The target is interleukin-8 from a teleost fish: MCLKLESRVIPQNSLRSVEIFPKGSHCKNTEVIAGLVSGEKICLNPQTMWVKKLIRFIEKKEKMIRKA

The starting binder is a nanobody, numbered sequentially along its chain: QVQLVESGGGSVQAGGSLRLSCAASGNTFSIFGVGWFRQAPGKEREGVAALALFDGTTYYADSVKGRFTVSLDNAKNTVYLQMNSLKPEDTALYYCAARVIKFLGRRVNFSNYDYWGQGTQVTVSA

Folding the sequences together gives this model.
């Protein structure tokens, strides 16, 4: 559960990992948790354009890898 | 497994231009970002330019801003480094390198630059 959202663009070199928790019956909003190279974990704002682009890119790559 | 092959290096006079190519093969769908690096004799390897694939953002070292441009041709799986207004201090072995996406269940990891080309020599004479 995310209490505070980060809306600023995170430089790609600072991103180490991302976990995406889609909205569902027990969670009204999609949560996107980024792990930074610093070791910090932050919640990204899924309504920002850069996060939408990141999510779509990840989903496209997962689909392409599964197809192979 | 991603393989990277640089080309386009050579000798040029100061003020000239070169375009380097970085052709990717293998599991190219996993590529998240591409960077250009260079190493002059006796110096540490340094980052020159980078391209983030998810949003197209480019990054440049201060020493090359305004002179170098990184671009992508998705159809050819090739990243280019256009080098204009070349100076003798740009002389180096130039490498491209790739960061990749790894899927670990629900988590997605972005590697550091794990895949490197062999390098292509750029020599700029006064």

All structures and outcomes here are computer predictions, and none has been confirmed by experiment.

Q: Trial 1 changes the nanobody's tyrosine 59 to phenylalanine in CDR2 and tyrosine 113 to tryptophan in CDR3. Tyr59 rests against target Gln12, while Tyr113 only grazes Gln12 and Asn13. What happens?

A: Predicted binding holds level, so the starting design remains the running best. Phe59 just brushes target Gln12 and Trp113 finds no stable partner, suggesting that the pair adds little useful surface.

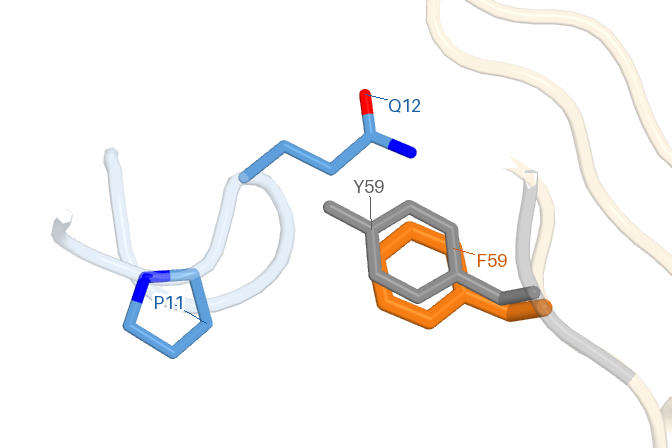
Tyrosine 59 to phenylalanine beside target Pro11 and Gln12, with the old side chain gray, the new one orange and the target's residues blue. Throughout, dashed lines are the polar contacts of just the one model drawn; the text follows the consensus of the predictions, so the two can differ.

Q: Val108 in CDR3 forms a backbone hydrogen bond with target Val18. What does trial 2, valine 108 to proline, do?

A: The model sees no real difference, and valine stays. Proline keeps the bond, presumably through its carbonyl since it has no amide hydrogen, and nestles against target Val18 and Ile58. Binder Arg106 and Arg107 each lose a contact, which may offset the added packing.

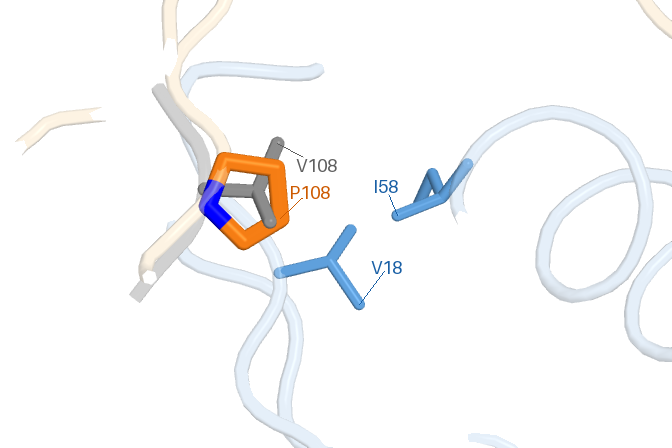
Valine 108 to proline, with target Val18 and Ile58.

Q: In CDR1, Phe29 lies against target Met64 and hydrogen-bonds through its backbone to Lys61. How does phenylalanine 29 to methionine fare in trial 3?

A: It is about as likely to bind, by the model, and is not kept. Methionine preserves both contacts and also reaches target Ile65 and Ala68, so touching more of this helix is evidently not enough.

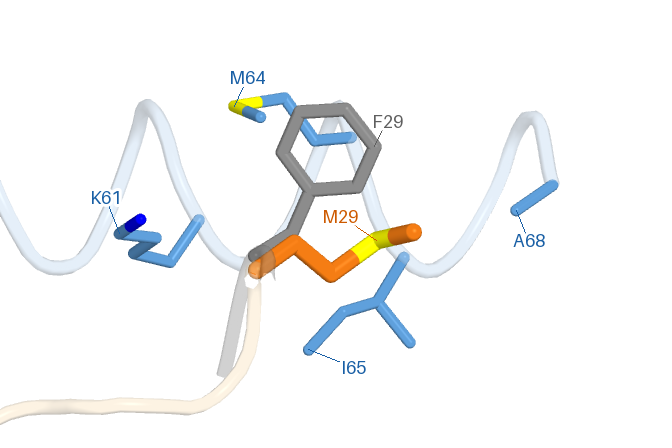
Phenylalanine 29 to methionine, with target Lys61, Met64, Ile65 and Ala68.

Q: Trial 4 takes phenylalanine 110 to isoleucine in CDR3. The ring covers the target from Leu15 to Val18, and the backbone hydrogen-bonds to the backbone of Arg16. What follows?

A: A predicted gain follows, and this becomes the running best. Ile110 keeps the hydrogen bond but packs only on target Arg16, while binder Phe54 and Asp55 pick up contacts with target Gln12 and Lys53. A smaller hydrophobic side chain may let the loops settle better.

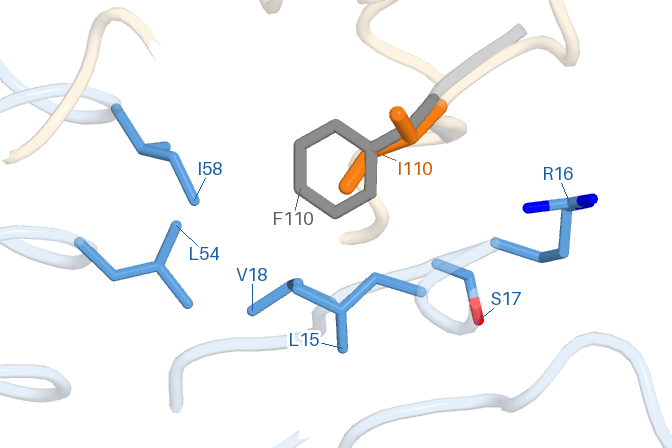
Phenylalanine 110 to isoleucine, with target Leu15, Arg16, Ser17, Val18, Leu54 and Ile58.

Q: Trial 5 changes arginine 99 to tyrosine and arginine 106 to valine, both in CDR3. Arg99 hydrogen-bonds to the backbone of target Gln12 and Leu15, touches Asn13 and sits near the like charge of Arg16. Arg106 bonds to the target's Ile20 backbone and lies against Ile20 and Phe21. What is the effect?

A: The predicted loss is large, and both replacements are dropped. The model can no longer place the nanobody reliably. Tyrosine probably cannot reproduce arginine's several hydrogen bonds, and valine lacks its reach, but the blame cannot be divided between them.

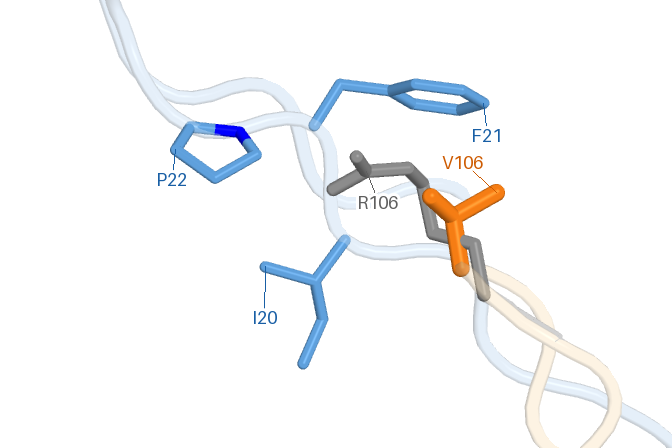
Arginine 106 to valine, with target Ile20, Phe21 and Pro22.

Q: Leu53 in CDR2 leans on target Phe57. What comes of leucine 53 to methionine in trial 6?

A: The prediction hardly moves, and leucine stays. Methionine meets the same ring, so either hydrophobic side chain seems adequate.

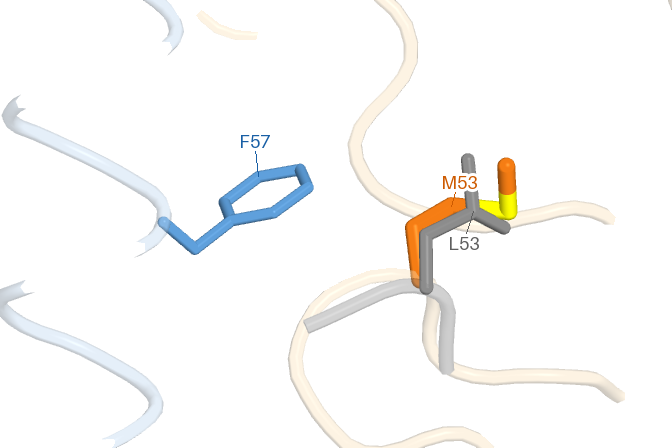
Leucine 53 to methionine, with target Phe57.

Q: Phe32 in CDR1 sits against target Leu54 and Phe57. How does trial 7, phenylalanine 32 to valine, turn out?

A: It is a draw in the model, leaving the running best unchanged. Valine reaches only Phe57. Nearby contacts rearrange, with binder Ile31 and Asp55 gaining hydrogen bonds while some CDR2 packing disappears, and these shifts may cancel.

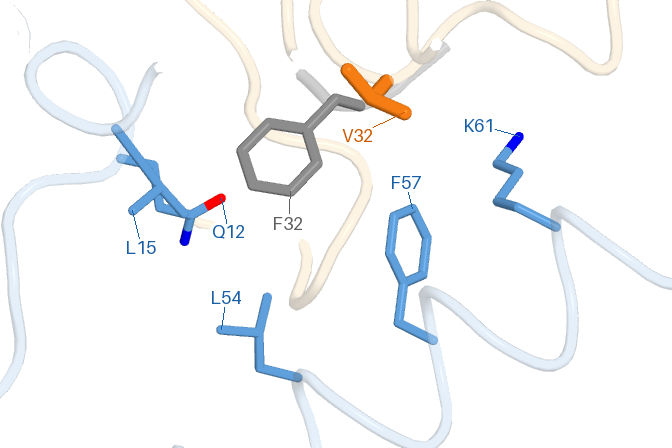
Phenylalanine 32 to valine, with target Gln12, Leu15, Leu54, Phe57 and Lys61.

Q: Trial 8 combines isoleucine 101 to glutamate with arginine 107 to proline in CDR3. Ile101 touches target Lys61, and Arg107 lies along target Ser17 and Glu19, near the like charge of Lys41. What results?

A: This design is far less likely to bind, by the model, and is discarded. No dependable arrangement of the complex emerges. Glutamate may put a charge too near the target's hydrophobic helix face, or proline may distort the stretch that pairs with its strand; neither is tested alone.

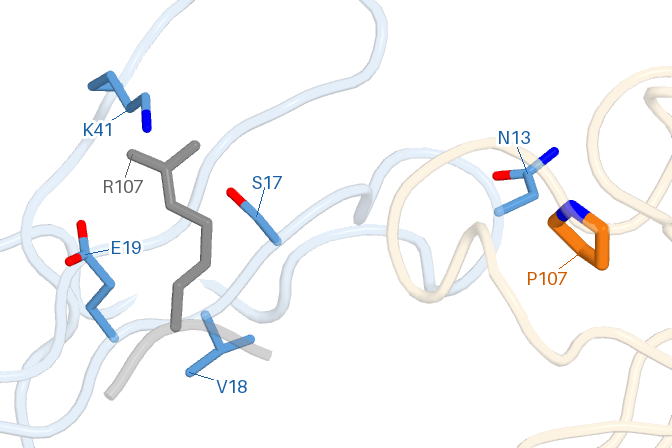
Arginine 107 to proline, laid onto the earlier design's pose, with target Asn13, Ser17, Val18, Glu19 and Lys41.

Q: Phe103 in CDR3 spans target Ile58, Lys61, Glu62 and Ile65. What does phenylalanine 103 to leucine bring in trial 9?

A: Predicted binding is essentially unchanged, and phenylalanine stays. Leucine retains only Glu62 and Ile65, which suggests that partial hydrophobic cover suffices here.

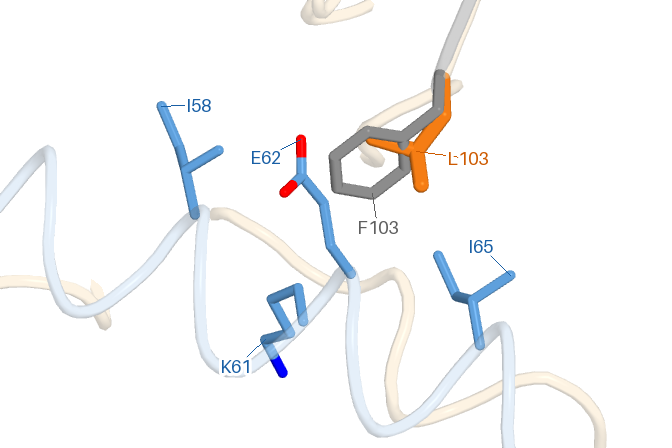
Phenylalanine 103 to leucine, with target Ile58, Lys61, Glu62 and Ile65.

Q: In CDR2, Phe54 contacts target Gln12, Trp50, Lys53, Leu54 and Phe57. How does the model respond to trial 10, phenylalanine 54 to aspartate?

A: It predicts a loss, so the replacement is set aside. Aspartate hydrogen-bonds to Gln12 and still touches Phe57, but gives up Trp50, Lys53 and Leu54. A short, charged side chain is probably poor cover for this largely hydrophobic patch.

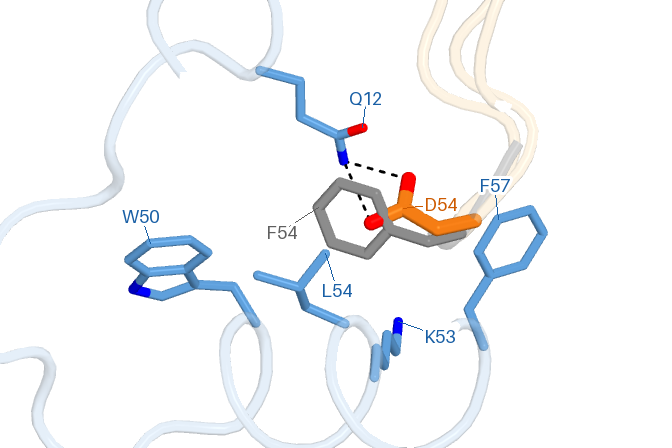
Phenylalanine 54 to aspartate, with target Gln12, Trp50, Lys53, Leu54 and Phe57.

Q: Trial 11 pairs phenylalanine 32 to tyrosine with asparagine 109 to leucine in CDR3. Phe32 rests on target Leu54 and Phe57, while Asn109 skims target Arg16 and Ser17. What happens?

A: Binding becomes less likely, by the model, and neither is kept. Tyr32 trades its packing for a hydrogen bond to target Gln12, and Leu109 remains peripheral. Since valine is tolerated at 32, the hydroxyl may be pulling the ring off the hydrophobic surface, though Leu109 could also contribute.

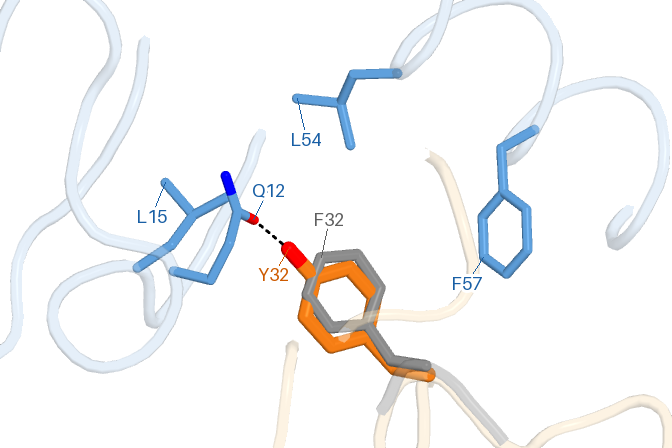
Phenylalanine 32 to tyrosine, with target Gln12, Leu15, Leu54 and Phe57.

Q: Trial 12 changes phenylalanine 29 to leucine, where the ring meets target Met64 and the backbone bonds to Lys61. What is the outcome?

A: The design is more likely to bind, by the model, and becomes the running best, carrying Leu29 and Ile110. Leucine keeps both contacts and adds target Ile65, while binder Arg99 gains a hydrogen bond to target Gln12. Methionine also reaches Ile65 without benefit, so that contact alone does not explain the gain.

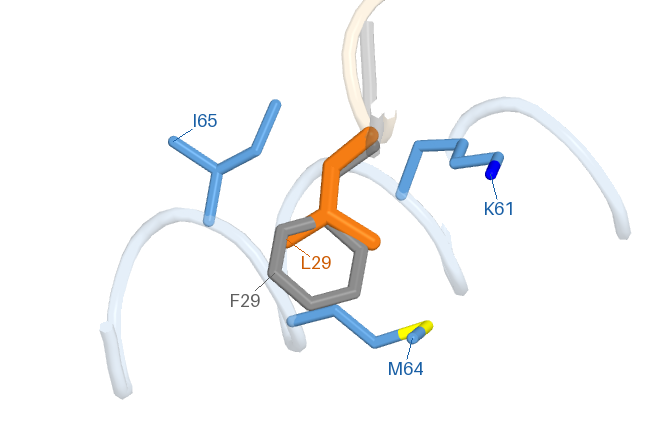
Phenylalanine 29 to leucine, with target Lys61, Met64 and Ile65.

Q: Binder Arg106 now lies against target Ile20 and Phe21. What does arginine 106 to glycine do in trial 13?

A: The result is a predicted loss, and arginine stays. Glycine only grazes target Glu19 and Ile20, and binder Leu29 loses its hydrogen bond to target Lys61. Removing the long side chain probably uncovers the strand and loosens the loop.

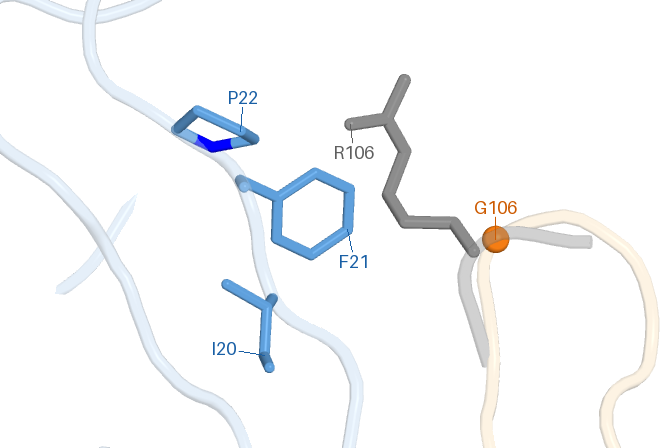
Arginine 106 to glycine, with target Ile20, Phe21 and Pro22.

Q: Trial 14 repeats leucine 53 to methionine, now with Leu29 present. Leu53 still touches target Phe57. How does it compare?

A: Again there is no appreciable predicted change, and leucine is retained. Methionine seems simply to supply the same contact.

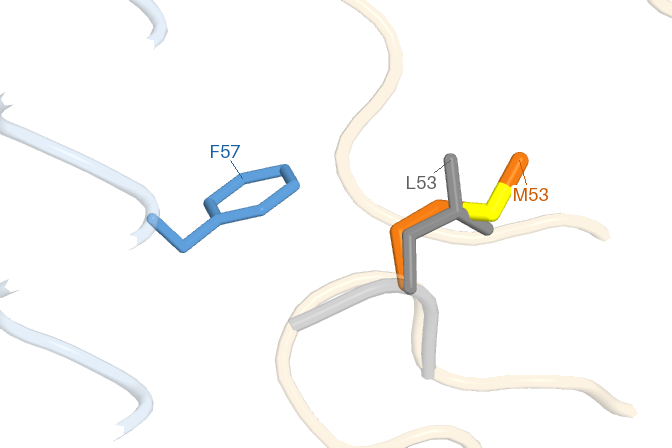
Leucine 53 to methionine, with target Phe57.

Q: Trial 15 changes isoleucine 101 to methionine and asparagine 112 to proline in CDR3. Ile101 rests on target Lys61, and Asn112 just brushes target Arg16. What follows?

A: Together they give a predicted gain, and both join the running best. Met101 reaches target Phe57 as well as Lys61, while Pro112 has no steady target contact. Binder Arg106 gains a backbone hydrogen bond with target Ile20, and Leu29 loses its bond to Lys61. Methionine may fit the helix better and proline may stiffen the loop, but neither can be credited alone.

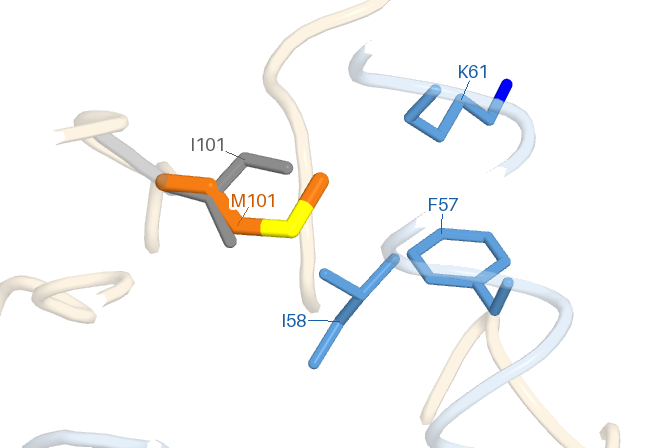
Isoleucine 101 to methionine, with target Phe57, Ile58 and Lys61.

Q: Binder Leu29 now sits against target Met64 and Ile65. What does trial 16, leucine 29 to phenylalanine, do?

A: Predicted binding stays about level, and leucine is kept. Phenylalanine touches the same residues, so leucine's earlier advantage appears to depend on the rest of the design.

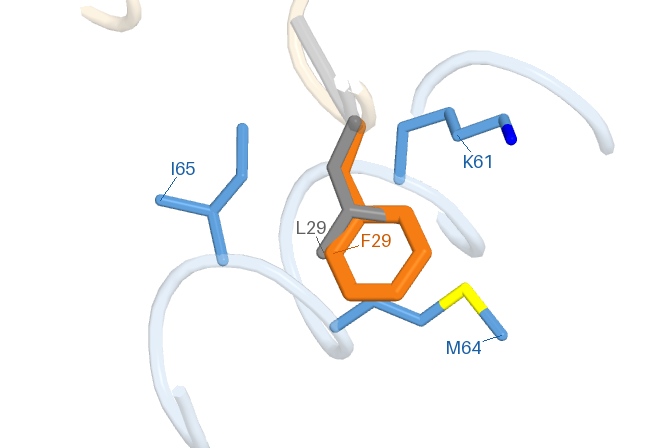
Leucine 29 to phenylalanine, with target Lys61, Met64 and Ile65.

The overall best comes from trial 15 and carries Leu29, Met101, Ile110 and Pro112. By the model it is far more likely to bind than the start, with a confidently predicted interface: QVQLVESGGGSVQAGGSLRLSCAASGNTLSIFGVGWFRQAPGKEREGVAALALFDGTTYYADSVKGRFTVSLDNAKNTVYLQMNSLKPEDTALYYCAARVMKFLGRRVNISPYDYWGQGTQVTVSA

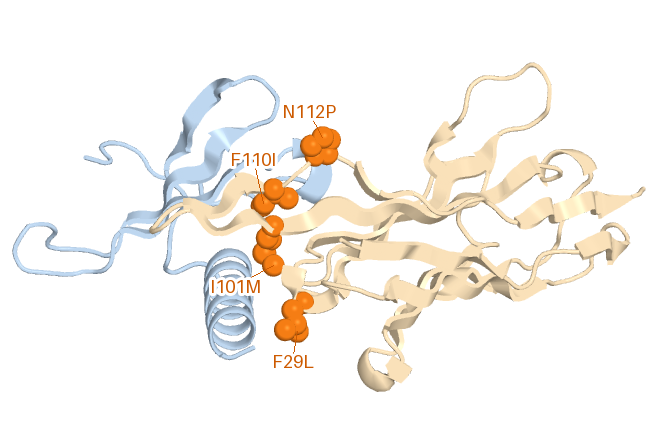
The whole final complex, with the target pale blue, the binder pale orange and the side chains that differ from the start as orange spheres.

The predictions favor hydrophobic cover along the target's helix from Trp50 to Ile65. Binder position 54 does better with phenylalanine than aspartate, and methionine at 101, introduced alongside Pro112, spans target Phe57 and Lys61. Binder positions 29, 32, 53 and 103 each accept more than one nonpolar side chain.

Along the target's strand, the favored design forms backbone hydrogen bonds from binder positions 106, 108 and 110 to target Ile20, Val18 and Arg16. It has a long side chain at 106 and isoleucine rather than phenylalanine at 110, while its Arg99 hydrogen-bonds to target Gln12 and Leu15.

The predictions argue against trading hydrophobic packing for a hydrogen bond to target Gln12, and against stripping binder position 106 to glycine. They also disfavor the binder pairs Tyr99 with Val106, Glu101 with Pro107, and Tyr32 with Leu109.